# Reshaping a minibinder against a BFN domain-containing protein

The target is a BFN domain-containing protein from Geovibrionaceae.

Target sequence: MYEVKVYKVMREPLTSRYLLILDAVDQTEESVLIPIGKFEAENIHSRKCTGTGCRKSAYDMLSPILDGLDNVTFEKLVIDNCDCGIYKANLFMTAGGKDFRIDCRPSDGVVLAMDRNIPIYVKHPHECCEINN

Starting binder: SRRMVLRKVRKIVEALEKIPPKKVISYAEELIKEIGDDKFMIEVFRAFRAFYFANASKLSPRLQHRIRLVLNIMFDYLENEAGYRDPIVEANN

Structure prediction before any mutation:
Amino acid sequence: MYEVKVYKVMREPLTSRYLLILDAVDQTEESVLIPIGKFEAENIHSRKCTGTGCRKSAYDMLSPILDGLDNVTFEKLVIDNCDCGIYKANLFMTAGGKDFRIDCRPSDGVVLAMDRNIPIYVKHPHECCEINN
Amino acid sequence: SRRMVLRKVRKIVEALEKIPPKKVISYAEELIKEIGDDKFMIEVFRAFRAFYFANASKLSPRLQHRIRLVLNIMFDYLENEAGYRDPIVEANN
């Protein structure tokens, strides 16, 4: 398992899908390419928007709720390289003195991680099934 | 010319076999700047994609991964900055 950060979301030239590209913090590891849907890519891309013209989403509503809570701590997001192109993510957090492991889509976890500066990790790098080979 | 295009593709593949993991993204970004000319870049992209399709099963998993990454970065530039619309990609939409 190794730490990554978001490089970019981009359209895949051979499919109607998008790629989430994660760059390894440890510079000895290869980048990770995660296939995602168009709306998932738009959700991630919108988080780089700053200023007054940015489109609001459910994530913008979540941010002030989290800011208003005590005893909420995010530990990490872990992206699991699953069998044959099904990627999973788990958000690890503590709330009210209890530990939670929340199953989520990689794209949703990444949006939250970008908003809250949560470290992102990837299991099993380069073991993903290649969808368009 | 076609000769120049194929020479460029060969140089890209040779570089991707040798560079460390940390330099692959920056290599792709510098490649786009070095080529500069959008028409030549489209020709290189199309030839590089064709090379990948013809040879993927013969390449190491690492090299396959890197070529795919570079093709995506080149296409992202071409679509968003050069206004390129790829006939194969548009047909699949």

All structures here are computer models, and every effect on binding is predicted from them rather than measured.

## 1. R66K/N72H

Both replacements sit in the binder's fourth helix. R66 forms a salt bridge with target E30, while N72 rests against target M10, P13 and L19.

Following R66K/N72H, the complex is predicted to be far less stable, so the starting binder remains the current lead. The variant cannot be placed reliably on the target, leaving no contacts to interpret. Lysine's shorter reach or histidine's bulkier ring could be responsible.

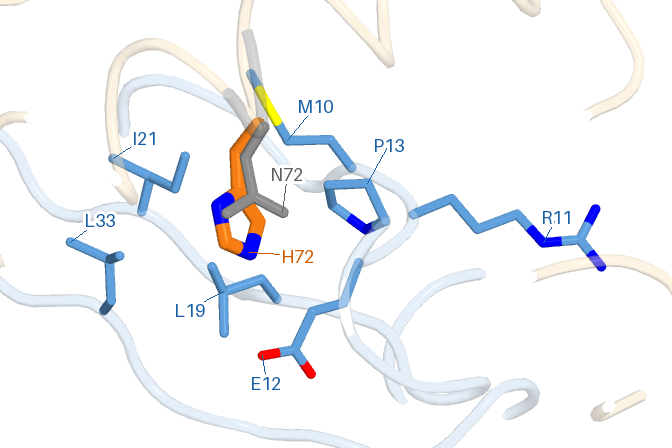
N72H near target M10, P13 and L19, with the old side chain in gray, the new one in orange and target residues in blue. Each close-up shows one of several predicted models, with close polar atoms joined by dashes; a bond that most other predictions lack is treated as absent in the text.

## 2. F53R/H65Q

Binder F53, in helix 3, leans on target L14. H65, in helix 4, hydrogen-bonds to the backbone of target S31.

This variant's predicted binding is stronger than that of the current lead, and both replacements carry forward. R53 still touches L14, and Q65 keeps the backbone bond while also reaching target L33. Elsewhere, binder R49 gains a hydrogen bond to the backbone of target P13, though some packing on target Y7 and L33 by other residues is lost. The flexible new side chains may fit better, but neither can be credited alone.

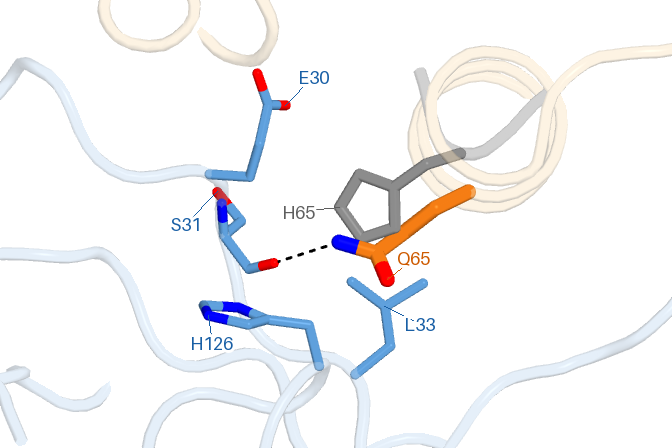
H65Q beside target E30, S31 and L33.

## 3. R66H/R68F

Two arginines in binder helix 4 change together. R66 pairs with target E30, while R68 pairs with target E12 and touches L14.

R66H/R68F seems to diminish predicted affinity sharply, and the pair is dropped. H66 hydrogen-bonds to E30, and F68 lies against target E12, L14, L19 and L33, but neither forms a salt bridge. The added packing apparently cannot make up for the lost charge pairing, or the ring may be an awkward fit.

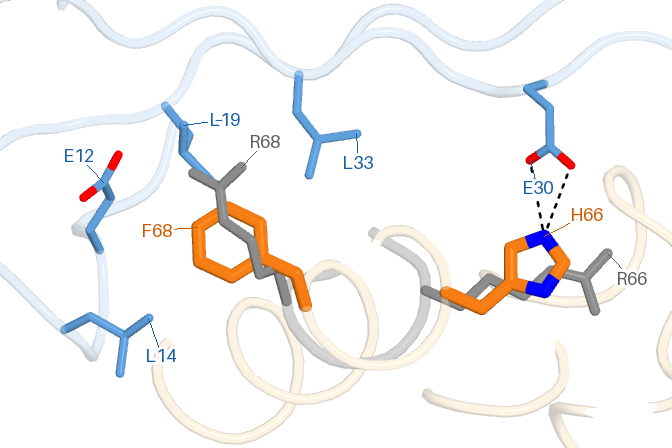
R66H and R68F with target E12, L14, L19, E30 and L33.

## 4. P21Y/L69I

Binder P21, in helix 2, nestles against the target loop at T28, E29 and E30. L69, in helix 4, contacts target strand residues I21 and L33.

The P21Y/L69I form is expected to grip the target much less tightly and is set aside. Y21 touches the same loop residues, while I69 keeps L33 but loses I21. Isoleucine branches closer to the backbone and may fill this hydrophobic spot poorly. Losing proline's rigidity could also matter.

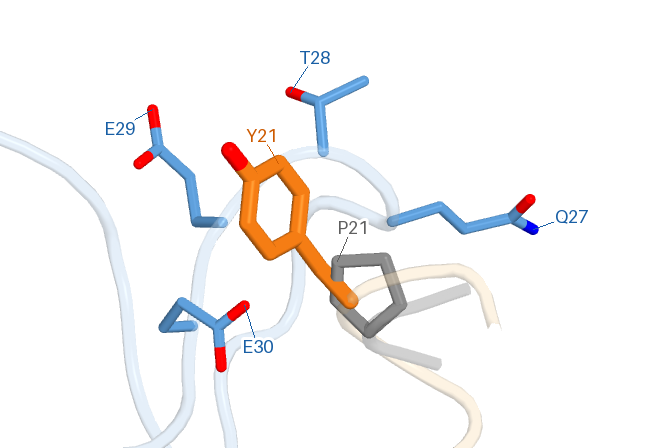
P21Y alongside target Q27, T28, E29 and E30.

## 5. I25Q/N93W

Binder I25, in helix 2, sits against target Y7 and D23. N93, at the binder's tail, only grazes target R11 and S16.

When I25Q/N93W is introduced into the current lead, modelled binding is weakened, so neither is kept. Q25 retains Y7 and hydrogen-bonds to D23, and W93 spreads over target R11, S16, R17 and Y18. However, binder E29 loses its hydrogen bond to Y7. Putting a polar amide against that aromatic ring may cost more than the tail's new contacts return.

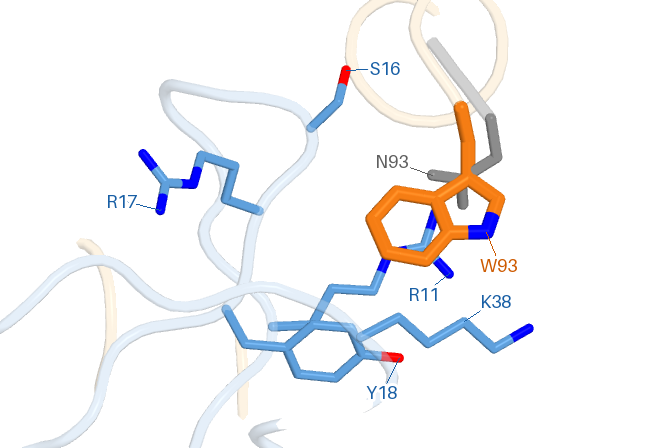
N93W with target R11, S16, R17 and Y18.

## 6. P21S

This time binder P21, which meets target T28, E29 and E30, changes alone.

The predicted outcome for engagement of the target is a loss, and proline stays. S21 touches E30 and hydrogen-bonds to it, but gives up T28 and E29. Proline's compact, rigid ring probably suits this loop better than a small polar group does.

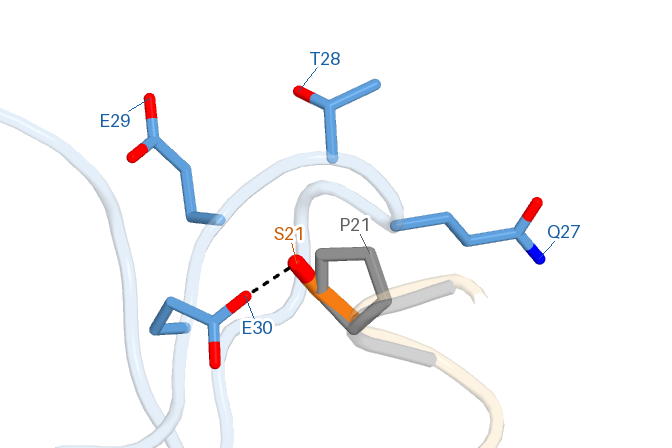
P21S next to target Q27, T28, E29 and E30.

## 7. K22Y/R66N

Binder K22, in helix 2, lies against target Q27, and their backbones share a hydrogen bond. R66 supplies its salt bridge to target E30.

Following K22Y/R66N, the modelled complex is much less stable, and the current lead stands. Y22 still touches Q27 but lacks the backbone bond, and N66 makes no lasting contact. Binder P21 also slips off target T28, and L69 off target L33. Every design replacing R66 so far has fared badly, which suggests that its reach and charge matter, although it has always changed alongside another residue.

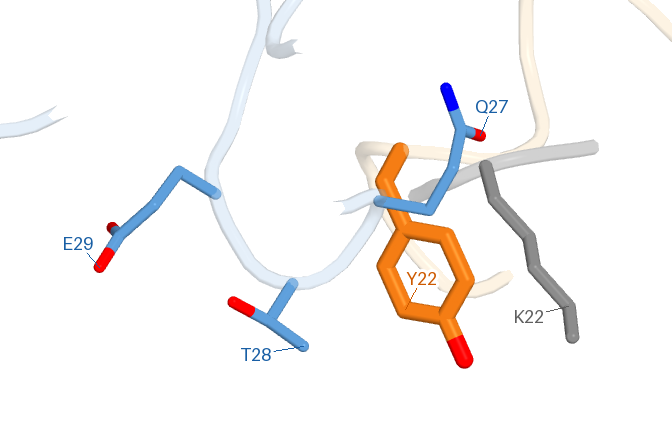
K22Y near target Q27, T28 and E29.

## 8. K18Q

Binder K18 belongs to helix 1 and has no persistent contact with the target.

The K18Q variant's computed binding is on par with that of the current lead, and it is not adopted. Q18 is just as uninvolved. The bond from binder R49 to the backbone of target P13 disappears, hinting that it contributes little.

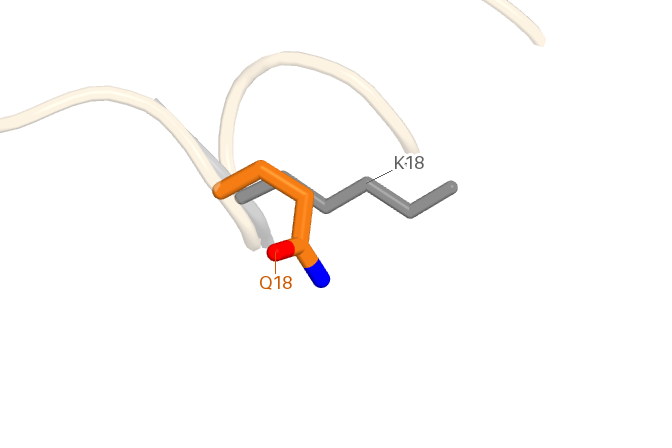
K18Q, with no target residue close enough to show.

## 9. N93M

The binder's terminal N93, which brushes target R11 and S16, now changes by itself.

N93M seems to leave predicted affinity intact, and asparagine is retained. M93 settles against R11, but a contact at a potentially mobile chain end may be too easily broken to help.

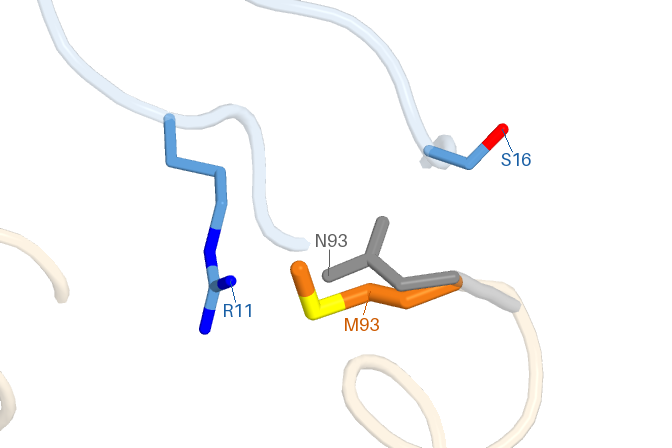
N93M beside target R11 and S16.

## 10. R68S/E90W

Binder R68 forms a salt bridge with target E12 and touches L14. E90, in helix 5, pairs with target R11.

The R68S/E90W form is predicted to hold the target far less tightly and is discarded. S68 only skims target L33, W90 finds no stable partner, and binder R49 loses its bond to target P13. Removing both charge pairs with almost no packing in return is a plausible cause, though each replacement's share is unknown.

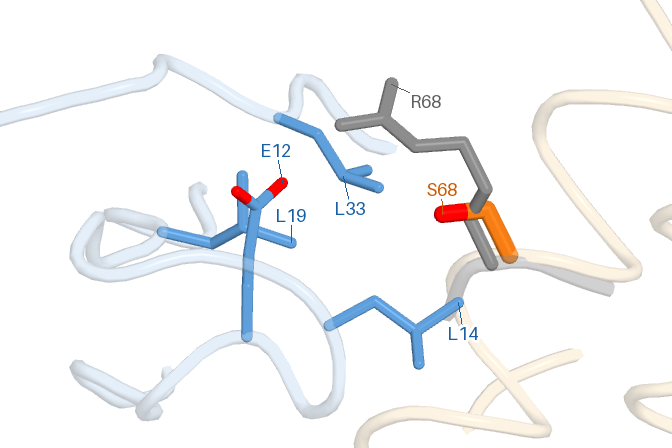
R68S among target E12, L14, L19 and L33.

## 11. K23E/A28G

Binder K23 and A28 both lie in helix 2, and neither consistently touches the target.

When K23E/A28G is introduced, predicted binding improves, making this the current lead. The new residues also stay clear of the target, and binder L69 loses touch with target L33. The contacts do not explain the gain, which might reflect a subtle change in how the helix sits.

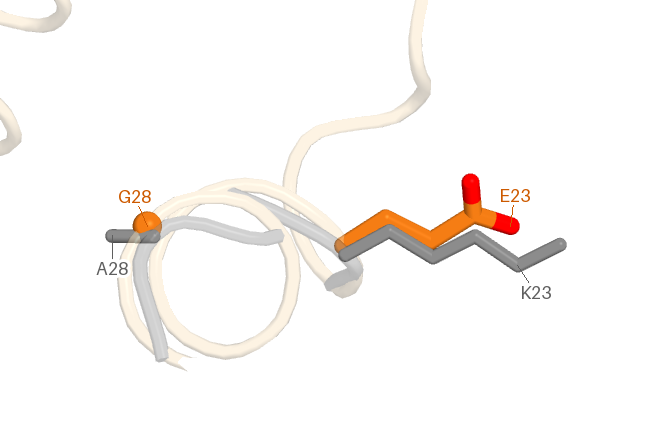
K23E and A28G, with no target residue near enough to draw.

## 12. N72T

In the current lead, binder N72 in helix 4 rests against target E12.

For engagement of the target, the computed outcome of N72T is an improvement, and it carries forward. T72 now lies against target M10 and L19. Binder R53 gains a hydrogen bond to the backbone of target L14, and L69 regains target L33, while D76 loses its salt bridge to target K8. Threonine is compact and carries a methyl group, which likely suits this hydrophobic patch better than asparagine's amide.

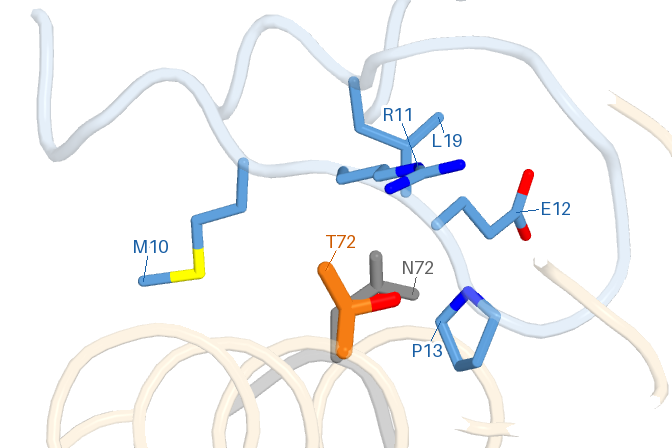
N72T with target M10, E12, P13 and L19.

## 13. R53L/R85K

Binder R53 touches target L14 and hydrogen-bonds to its backbone. R85 sits in a binder loop without a regular target partner.

Following R53L/R85K, the complex is predicted to be about equally stable, so the current lead is unchanged. L53 keeps the L14 contact without the hydrogen bond, and K85 remains uninvolved. Nonpolar packing appears to be sufficient at position 53.

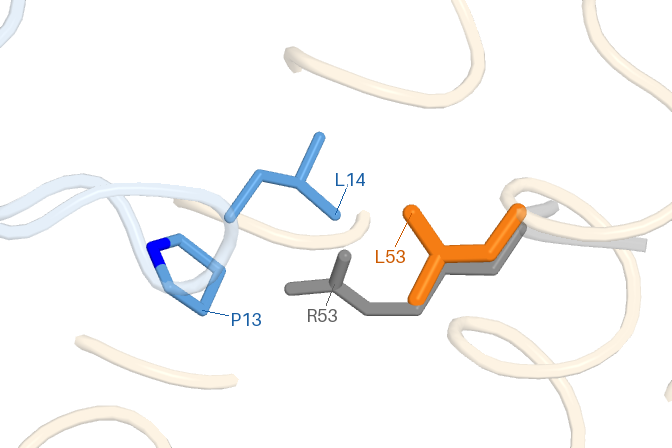
R53L near target P13 and L14.

## 14. K22G

This replacement removes the side chain of binder K22, which leans on target Q27.

The variant's expected binding roughly matches that of the current lead, which keeps its lysine. G22 gives up the packing but forms a backbone hydrogen bond with Q27, suggesting that the side chain is dispensable.

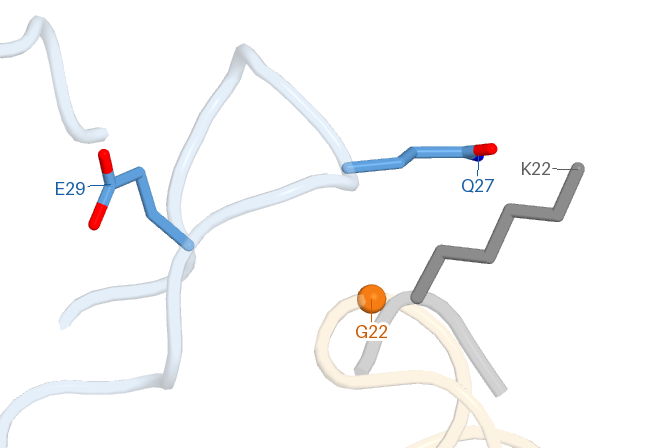
K22G beside target Q27 and E29.

## 15. R68V/L71I

In binder helix 4, R68 and L71 both contact target L14, and R68 also pairs with target E12.

R68V/L71I appears to preserve modelled affinity and is not taken forward. V68 loses the salt bridge but touches target L14 and L33, while I71 shifts to target P13. Binder R49 and D76 recover their links to target P13 and K8, respectively, and T72 loses target L19. These exchanges may balance out. The E12 salt bridge thus looks replaceable, so its loss alone may not explain designs 3 and 10.

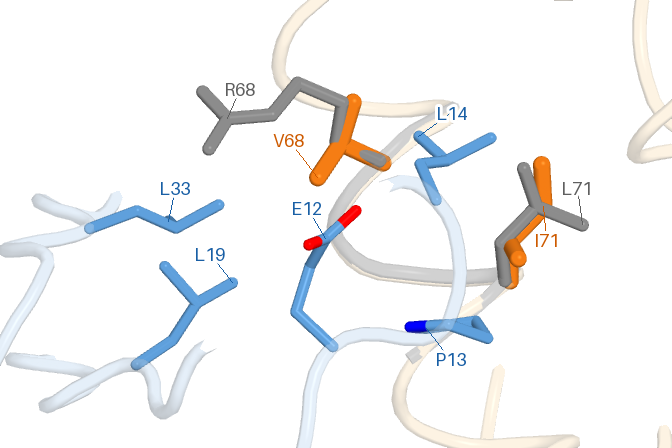
R68V and L71I with target E12, P13, L14, L19 and L33.

## 16. K22N/E79D

Binder K22 touches target Q27, and E79, in helix 4, forms a salt bridge with target R11.

The K22N/E79D form is predicted to grip about as tightly, and the current lead stays. N22 maintains the Q27 contact, while the shorter D79 hardly reaches R11. That salt bridge may be expendable because binder E90 also pairs with R11.

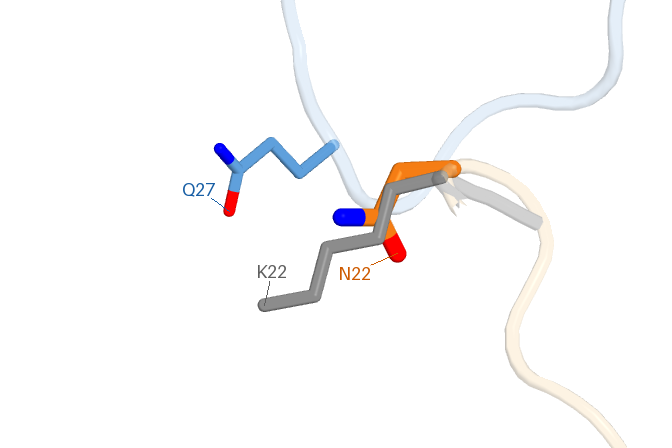
K22N next to target Q27.

## 17. E29I/D76Y

Binder E29, in helix 2, touches and hydrogen-bonds to target Y7. D76, in helix 4, lies against target M10.

When E29I/D76Y is introduced into the current lead, computed binding is essentially unchanged, and neither is kept. I29 makes only glancing contact with Y7, Y76 stays on M10, and binder R49 regains its bond to the backbone of target P13. Both positions seem tolerant, although opposing effects could be cancelling.

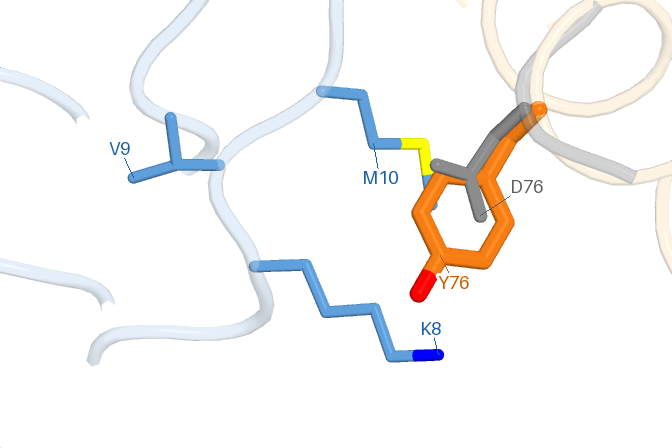
D76Y near target K8, V9 and M10.

## What this target wants from a binder

The best binder overall is design 12, which carries K23E/A28G/F53R/H65Q/N72T. It has a confidently modelled interface and is predicted to bind far better than the start.

Final sequence: SRRMVLRKVRKIVEALEKIPPKEVISYGEELIKEIGDDKFMIEVFRAFRAFYRANASKLSPRLQQRIRLVLTIMFDYLENEAGYRDPIVEANN

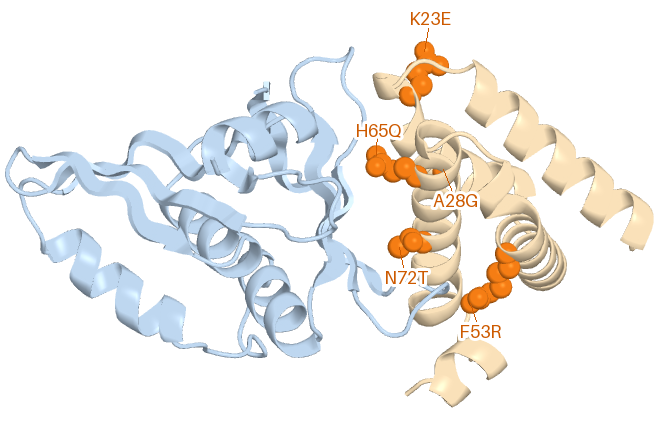
The final complex, with the target in pale blue, the binder in pale orange and side chains that differ from the start as orange spheres.

The predictions favor a binder whose fourth helix lays well-fitted side chains on the target's hydrophobic strands. The clearest evidence is for compact threonine at 72, against target M10 and L19. Leucine at 69, covering target I21 and L33, also looks worth keeping. Glutamine at 65, bonded to the backbone of target S31, is favored together with arginine at 53, although leucine seems to cover target L14 equally well.

Around that core, the models favor proline at binder 21 against the target's T28–E30 loop. Paired replacements give less direct support to arginine at 66 for target E30, glutamate at 90 for target R11 and a hydrophobic residue at 25 for target Y7. Position 68 accommodates arginine or, alongside L71I, valine. K23E/A28G is favored as a pair, with no contact to explain why.

The predictions argue against trading P21 for serine, or giving up the salt bridges at 66 and 90. They also offer little reason to add bulk for the sake of contact, since no design that introduces a large aromatic side chain improves on the lead it comes from.